User: The target is the Fdx protein from Bdellovibrionales: MKEFLTVSSKSGKIISFLPENIDVSVSQKDHSVLAVAIRAKVPLNHTCGGNATCGTCRVLVVKGLEKLPPRNELEQEMAEDRGFQPFERLACQIEPVDGLTVEIPLSDD

The starting antibody Fv, with its heavy (H:) and light (L:) chains each numbered sequentially, is: VH: EVQLVESGGGLVQPGGSLRLSCAASGFTFSKNSMNWVRQAPGKGLEWVSWISDLSDEAYYADSVKGRFTISRDNAKNSLSLQMNSLRDEDTAVYYCARLQFAKSIGGKNVWGQGTTVTVSS VL: DIQMTQSPSSVSASVGDRVTITCRASQGIDDALAWYQQKPGKAPKFLIYAASSLASGVPSRFSGSGSGTDFTLTISSLQPEDFATYYCLQYIRLPLTFGGGTKVEIK

In silico complex, binder last:
Amino acid sequence: MKEFLTVSSKSGKIISFLPENIDVSVSQKDHSVLAVAIRAKVPLNHTCGGNATCGTCRVLVVKGLEKLPPRNELEQEMAEDRGFQPFERLACQIEPVDGLTVEIPLSDD
Amino acid sequence: EVQLVESGGGLVQPGGSLRLSCAASGFTFSKNSMNWVRQAPGKGLEWVSWISDLSDEAYYADSVKGRFTISRDNAKNSLSLQMNSLRDEDTAVYYCARLQFAKSIGGKNVWGQGTTVTVSS
Amino acid sequence: DIQMTQSPSSVSASVGDRVTITCRASQGIDDALAWYQQKPGKAPKFLIYAASSLASGVPSRFSGSGSGTDFTLTISSLQPEDFATYYCLQYIRLPLTFGGGTKVEIK
Repeated sequence: MKEFLTVSSKSGKIISFLPENIDVSVSQKDHSVLAVAIRAKVPLNHTCGGNATCGTCRVLVVKGLEKLPPRNELEQEMAEDRGFQPFERLACQIEPVDGLTVEIPLSDD
Repeated sequence: EVQLVESGGGLVQPGGSLRLSCAASGFTFSKNSMNWVRQAPGKGLEWVSWISDLSDEAYYADSVKGRFTISRDNAKNSLSLQMNSLRDEDTAVYYCARLQFAKSIGGKNVWGQGTTVTVSS
Repeated sequence: DIQMTQSPSSVSASVGDRVTITCRASQGIDDALAWYQQKPGKAPKFLIYAASSLASGVPSRFSGSGSGTDFTLTISSLQPEDFATYYCLQYIRLPLTFGGGTKVEIK
């Protein structure tokens, strides 16, 4: 017996990615903005695998920064080392809150 | 001594081009994002452009987007603004600025004294 | 973009007066607000960041308050050297945006 699951169009949270201009529904398994990007195949560097030690998952928060909690200890150490502005965040360290828009930096090529 | 020194301003006709430079000294330039801010005669401050510490991201005010290009050379401690298709409304004093607001470092701003760009027929 | 509406556009006050300048953001910016003082022919001088934190060397008669959308710069006892134009800046997101400025004149 096969049943078709209807995908709800009312998923909870939506994250927008620039420059691709892609809106992605957040899954219950997405622990971070990086996880959302990986699942949606948005090209976002993450050399250290999400451990906040390389800074390659840095994104610009274009909209919704005020909805995010303060940086955790790991992100704060990287932010201080590189002098990050408030809108410069590590995608691996921030929760995917509804209405967040982030911009992906240019890749090396 | 922390310093920013702008240069490259001048008189140019509408549609012309100029390249502004900013020499930085007294701090670790490569660990700081940088800004251009301008002020037209008798007017308020207008943010123009921002570039990340490693040049992997840049942003522009809508009024200059597509015409201006911010760049930096971290080996030379140099920030640049290439200005193309200049208009009368681009007439301003242009400031190079390091705008740091983190409480852990006490919030530190460094501004140059500015360089004047005049766009006139 | 976040619009910063600054008021009043100008104020005349006497030495010793309390001066209050307001800045309103079109969207919430938490405490990501700075204040600058600018005198004619000079670069802006950094006064306040994080809405209420005084920059190094700024006299204690300057104070800032507010969070979210409504912010205030207060000069508790105006001095002759406080004659200047004051600007707010939001820095929570790009593009960064300044308020239109408030000119403070001493009479």

Advisor: All the structures and binding outcomes here are computed predictions, and none is a measurement.

User: The first trial is L:L94D. In CDR-L3, L:Leu94 rests against the target's Phe87. What is the impact on binding strength?

Advisor: Predicted binding strength decreases, so the starting design remains the parent. The variant cannot be placed reliably on the target, which leaves its contacts unknown. A charged carboxylate is probably a poor substitute for leucine beside an aromatic ring.

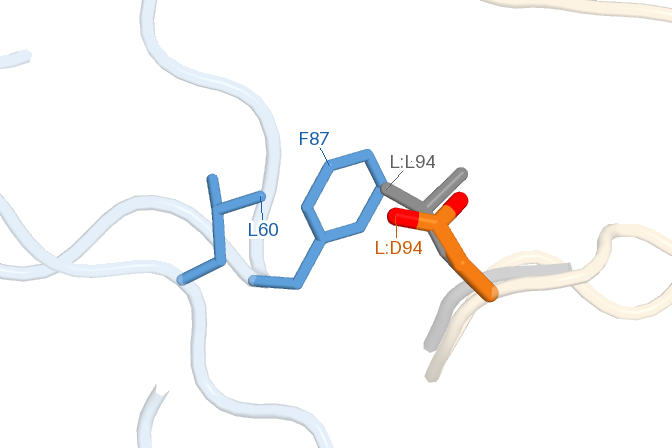
L:L94D is overlaid on the parent's pose near target Leu60 and Phe87, with the old side chain gray, the new one orange and the target's residues blue. Each close-up shows one of several predicted models, with close polar atoms joined by dashes; the discussion ignores those that don't recur across predictions.

User: In CDR-H2, H:Glu57 lies against target Leu60, Glu103 and Pro105, bringing two negative charges together. Would you expect H:E57F to loosen the binder's hold?

Advisor: No, the predicted hold tightens greatly, and this variant becomes the parent. H:Phe57 keeps those neighbours and adds target Arg58, Val59 and Ile104. H:Asp53 also gains a salt bridge to target Arg58, while L:Ile92 loses touch with target Glu66. The ring likely helps by both removing the repulsion and covering more of the target's strands.

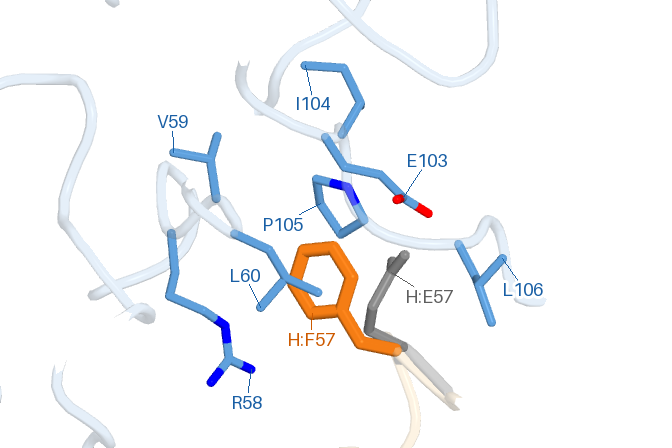
H:E57F is shown with target Arg58 to Leu60 and Glu103 to Leu106.

User: H:Leu54 in CDR-H2 only grazes target Arg58 and Arg82. Up, down, or flat: binding after H:L54Q?

Advisor: Flat, as modelled, so the parent stays. H:Gln54 just brushes target Arg82, and neither side chain seems engaged enough to matter.

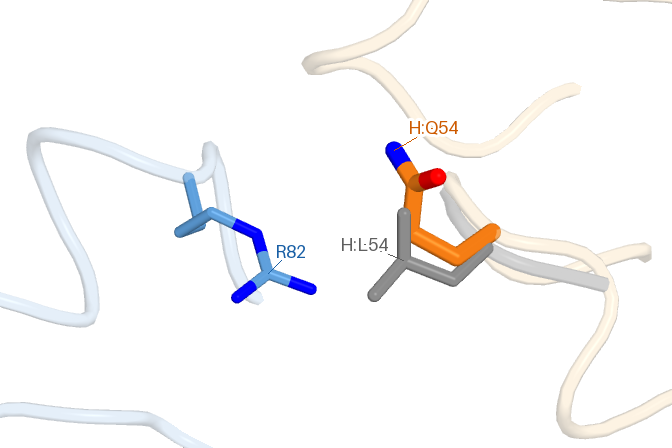
H:L54Q is shown beside target Arg82.

User: L:Arg93 in CDR-L3 has marginal contact with target Val62, Lys63, Glu66 and Phe87. Would you expect L:R93Q to destabilise the complex?

Advisor: No, predicted stability stays about the same, and the edit is not kept. L:Gln93 skims target Val62 and Phe87, while H:Tyr59 loses its packing against target Leu60 and its hydrogen bond to Glu103. The arginine's charge appears to add little in this parent.

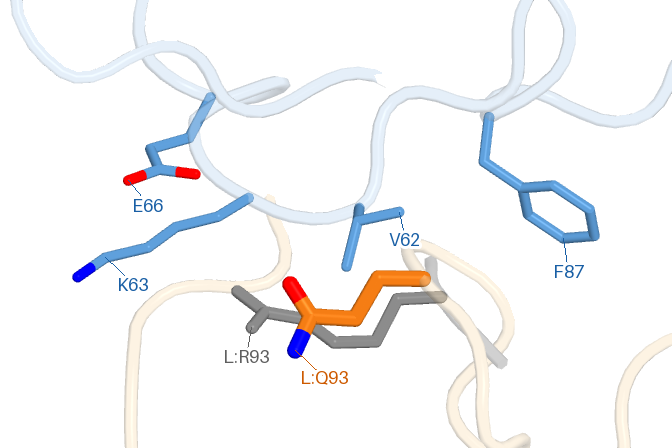
L:R93Q is shown with target Val62, Lys63, Glu66 and Phe87.

User: H:Ser33 in CDR-H1 hydrogen-bonds to target Gln85. How does H:S33L affect binding strength?

Advisor: Computed binding strength decreases sharply, and the parent stands. H:Leu33 presses against target Gln85 without the hydrogen bond. L:Ile92 gains contact with target Pro86, but H:Ser104 loses its bond to target Glu80. A bulky, nonpolar group probably fits badly where a small hydroxyl meets a polar partner.

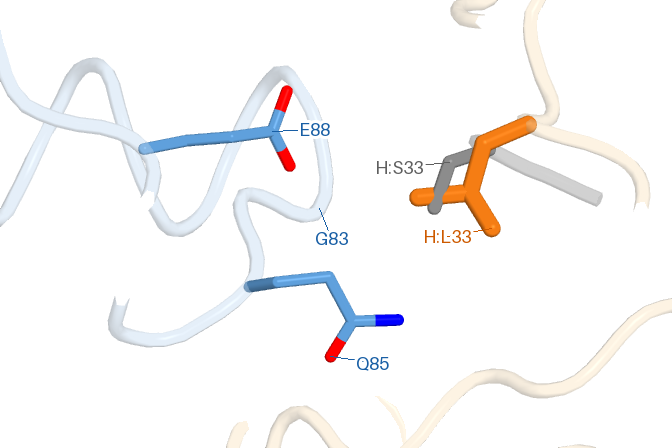
H:S33L is shown among target Gly83, Gln85 and Glu88.

User: H:Ala102 in CDR-H3 has no lasting contact with the target. Would H:A102D loosen the hold?

Advisor: No, it is predicted to tighten it, and the edit joins the parent. H:Asp102 hydrogen-bonds to Gln76 on a target helix, and L:Ile92 regains contact with target Glu66. The added polar bond may outweigh the cost of sitting near the target's negatively charged Glu80.

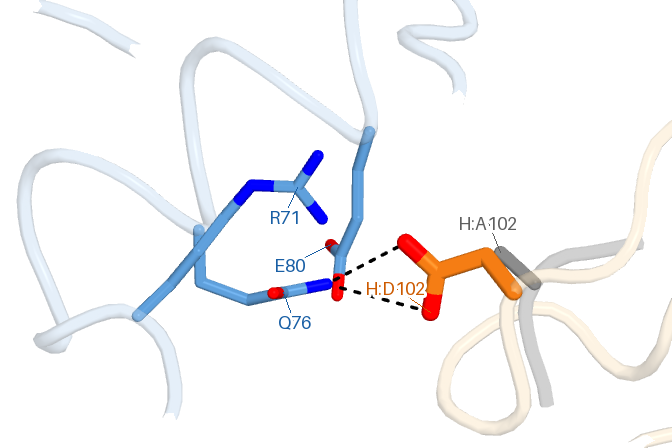
H:A102D is shown with target Arg71, Gln76 and Glu80.

User: H:Ser52 in CDR-H2 lightly touches target Arg58 and Glu88. Is binding up, down, or flat after H:S52G?

Advisor: Down, by the prediction, so serine stays. H:Gly52 retains only a faint contact with target Arg58. H:Leu54 settles against target Arg82, and H:Asp56 comes away from target Pro105. Serine's own contacts hardly explain the drop, though glycine may make the loop too flexible.

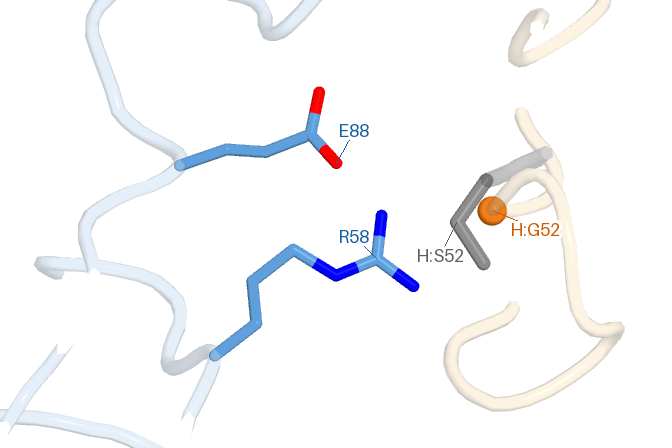
H:S52G is shown beside target Arg58 and Glu88.

User: H:S33H also replaces the serine that hydrogen-bonds to target Gln85. Would you expect it to destabilise the complex?

Advisor: Yes, the modelled complex is strongly destabilised, and the edit is dropped. H:His33 lies against target Glu88 and hydrogen-bonds to it instead. Among other shifts, H:Lys31 loses its salt bridge to target Asp81, and H:Trp50 loses contact with target Gln85. Together with leucine, this suggests that a larger side chain disrupts the site even when it is polar.

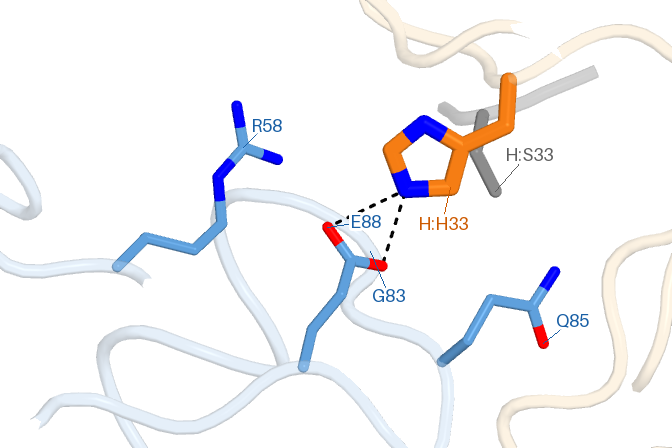
H:S33H is shown with target Arg58, Gly83, Gln85 and Glu88.

User: H:Lys31 in CDR-H1 forms that salt bridge with target Asp81. Identify the impact of H:K31H on binding strength.

Advisor: Predicted binding strength is essentially unaffected, so lysine remains. H:His31 hydrogen-bonds to the backbone of target Asp81, leans on Arg82 and makes a backbone-to-backbone bond with Gly83. These contacts plausibly make up for the missing charge pair.

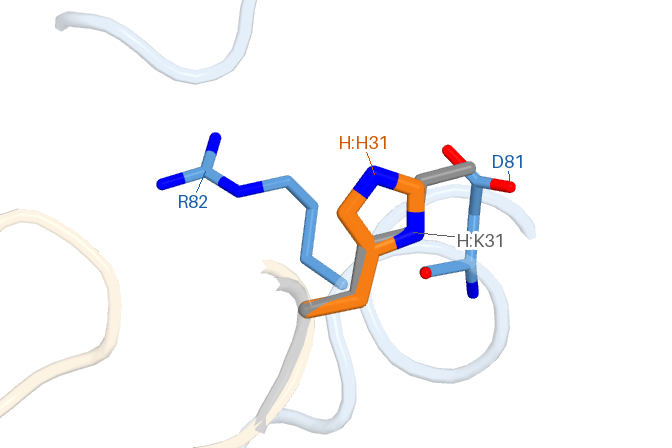
H:K31H is shown next to target Asp81 and Arg82.

User: L:Ala32 in CDR-L1 makes no consistent target contact. Would you expect L:A32Y to loosen the hold?

Advisor: No, the computed hold tightens, and the edit is carried forward. L:Tyr32 nestles against target Leu65 and Pro86, although L:Ile92 loses contact with target Glu66. The ring probably covers a nonpolar patch that alanine is too short to reach.

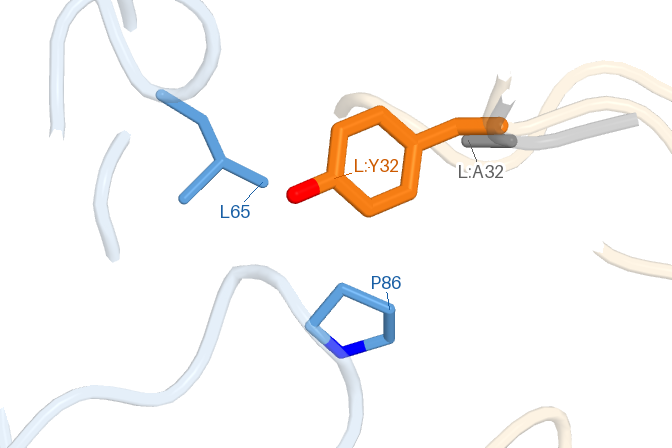
L:A32Y is shown with target Leu65 and Pro86.

User: H:Ser104 in CDR-H3 hydrogen-bonds to target Gln76 and Glu80. Up, down, or flat: binding after H:S104D?

Advisor: Flat in the prediction, leaving the parent as it is. H:Asp104 touches and hydrogen-bonds to target Gln76, but trades the bond to Glu80 for a nearby like charge. H:Gln100 gains a bond to the backbone of target Gly83, which may offset that cost.

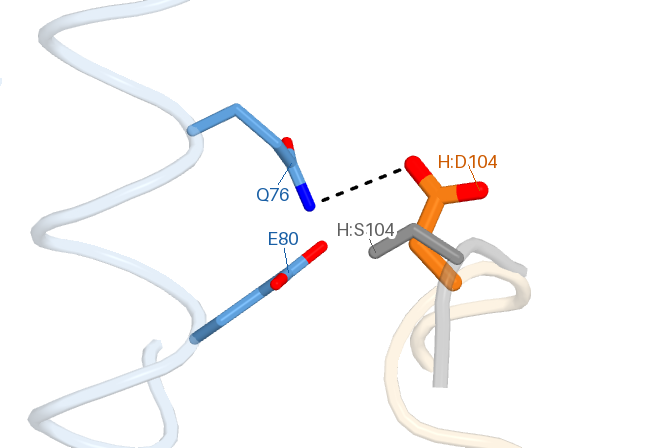
H:S104D is shown beside target Gln76 and Glu80.

User: H:Trp50 in CDR-H2 spans target Leu60, Gln85, Phe87 and Glu88. Would H:W50Y destabilise the complex?

Advisor: Yes, the complex is predicted to be less stable, so tryptophan stays. H:Tyr50 still meets target Phe87 and hydrogen-bonds to Glu88, but no longer covers Leu60 or Gln85. H:Lys31 also loses a backbone bond to target Gly83, while L:Ile92 regains target Glu66. The hydroxyl's bond apparently cannot replace the breadth of the double ring.

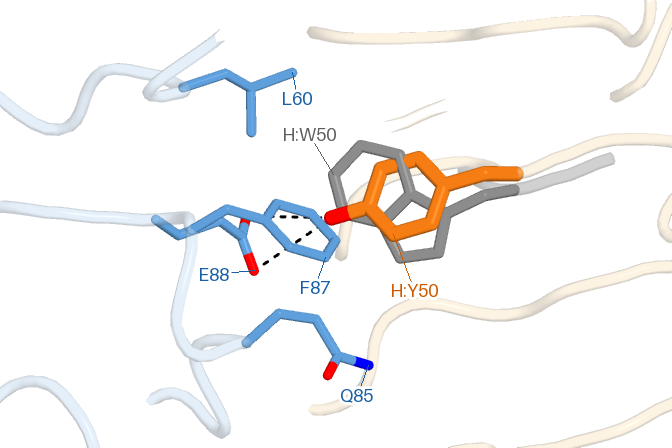
H:W50Y is shown among target Leu60, Gln85, Phe87 and Glu88.

User: H:S104T changes the serine bonded to target Gln76 and Glu80. What happens to binding strength?

Advisor: Modelled binding strength is about the same, and the parent is retained. H:Thr104 keeps the bond to target Gln76 and simply rests against Glu80, while L:Ile92 picks up target Glu66. As with aspartate, the hydrogen bond to target Glu80 looks dispensable.

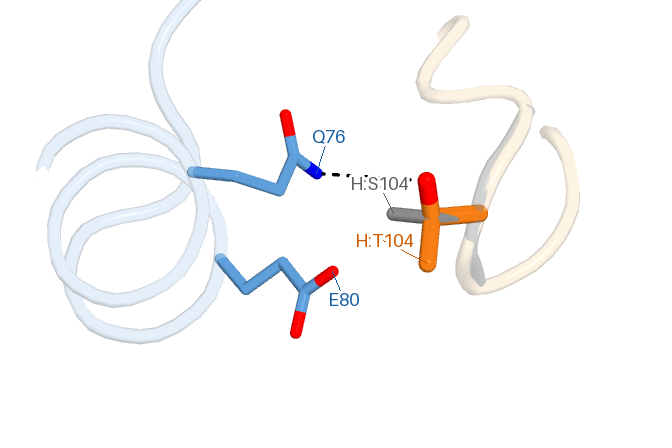
H:S104T is shown with target Gln76 and Glu80.

User: H:Leu99 in CDR-H3 hydrogen-bonds through its backbone to target Gln85. Would you expect H:L99P to loosen the hold?

Advisor: No, the expected hold is much the same, and the edit is not adopted. H:Pro99 preserves the bond and adds some packing against target Gln85. Proline is probably tolerated because the backbone can still reach its partner.

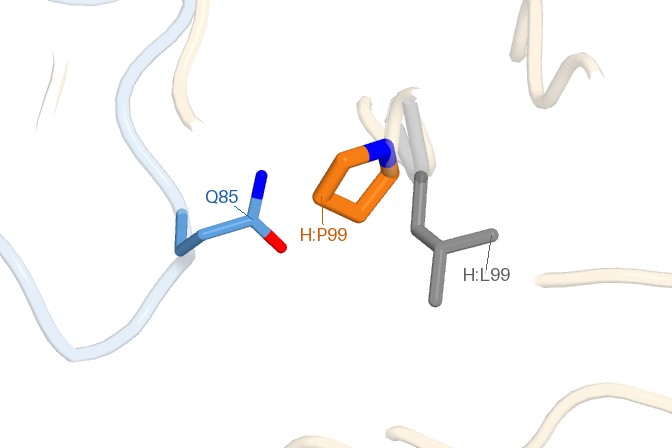
H:L99P is shown next to target Gln85.

User: L:Asp30 in CDR-L1 scarcely reaches target Glu66. Does binding go up, go down, or stay flat after L:D30G?

Advisor: Predicted binding stays flat, so the parent is unchanged. L:Gly30 has no persistent target contact, and there seems to be little to lose at this edge of the interface.

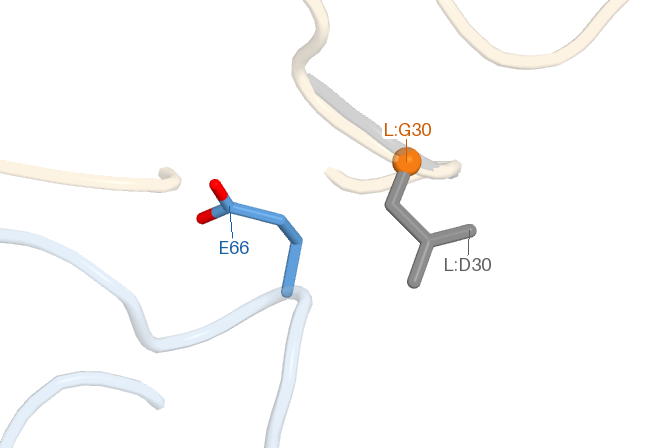
L:D30G is shown near target Glu66.

User: H:S52R replaces the serine that grazes target Arg58 and Glu88. Would you expect it to destabilise the complex?

Advisor: Yes, predicted stability falls steeply, and the edit is set aside. H:Arg52 forms a salt bridge with target Glu88 but pushes against the positive Arg58. That target arginine loses both its salt bridge with H:Asp56 and its contact with H:Phe57. Crowding and repulsion likely outweigh the gains, which include a bond from the H:Ser30 backbone to target Arg82.

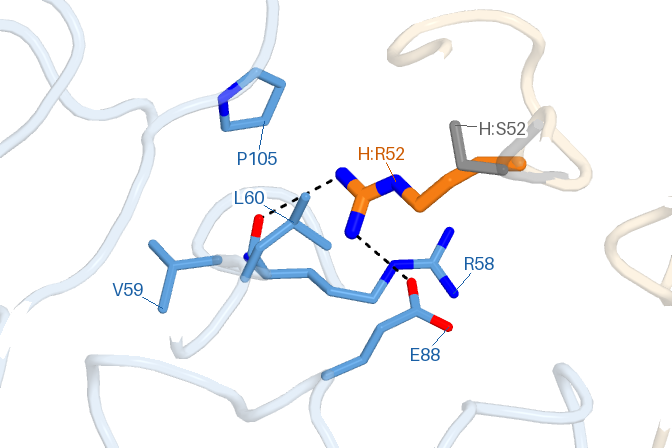
H:S52R is shown with target Arg58, Val59, Leu60, Glu88 and Pro105.

User: H:L99S puts a small polar residue in place of the leucine whose backbone bonds to target Gln85. What is the impact on binding strength?

Advisor: Computed binding strength is largely unaffected, so leucine stays. H:Ser99 makes the same backbone bond, and L:Ile92 gains contact with target Glu66. With leucine, proline and serine faring alike, the backbone seems to matter more here than the side chain.

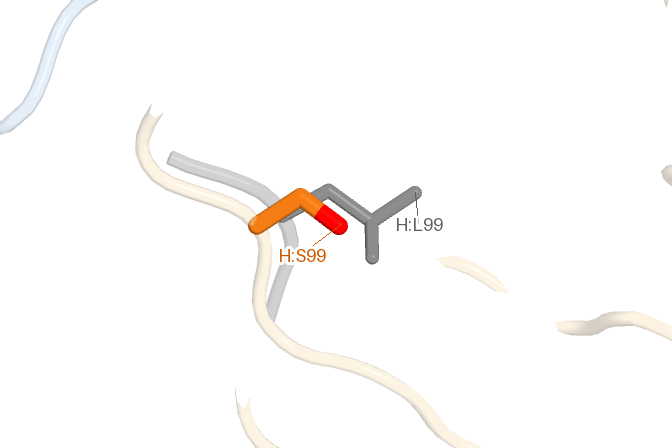
H:L99S is shown with no target residue close enough to draw.

User: Which design is best overall, and what does this target want from a binder?

Advisor: The best carries H:E57F + H:A102D + L:A32Y and is predicted to bind far better than the start, with a confidently modelled interface. Its sequence is: VH: EVQLVESGGGLVQPGGSLRLSCAASGFTFSKNSMNWVRQAPGKGLEWVSWISDLSDFAYYADSVKGRFTISRDNAKNSLSLQMNSLRDEDTAVYYCARLQFDKSIGGKNVWGQGTTVTVSS VL: DIQMTQSPSSVSASVGDRVTITCRASQGIDDYLAWYQQKPGKAPKFLIYAASSLASGVPSRFSGSGSGTDFTLTISSLQPEDFATYYCLQYIRLPLTFGGGTKVEIK

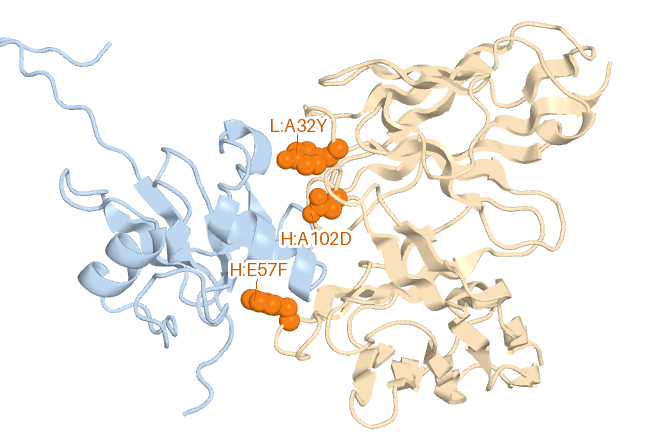
The whole final complex is shown with the target pale blue, the binder pale orange and the side chains that differ from the start as orange spheres.

The predictions favor broad aromatic or nonpolar side chains over the target's hydrophobic patches: H:Phe57 on the surface around Leu60 and Pro105, H:Trp50 across Leu60 and Phe87, L:Leu94 at Phe87, and L:Tyr32 over Leu65 and Pro86.

They also favor compact polar residues, with H:Ser33 bonding to target Gln85, H:Ser52 sitting beside target Arg58, and H:Asp102 bonding to target Gln76. In the final model, H:Asp102 also forms a salt bridge with target Arg71, and H:Asp53 and H:Asp56 pair with target Arg58. The substitutions tried at H:Lys31, H:Leu54, H:Leu99, H:Ser104, L:Asp30 and L:Arg93 make little predicted difference.

The predictions argue against an acid in place of H:Phe57 or L:Leu94, extra bulk at H:Ser33, a smaller ring at H:Trp50, and either glycine or arginine at H:Ser52. A new hydrogen bond or salt bridge appears to be a poor trade when it disturbs the contacts around it.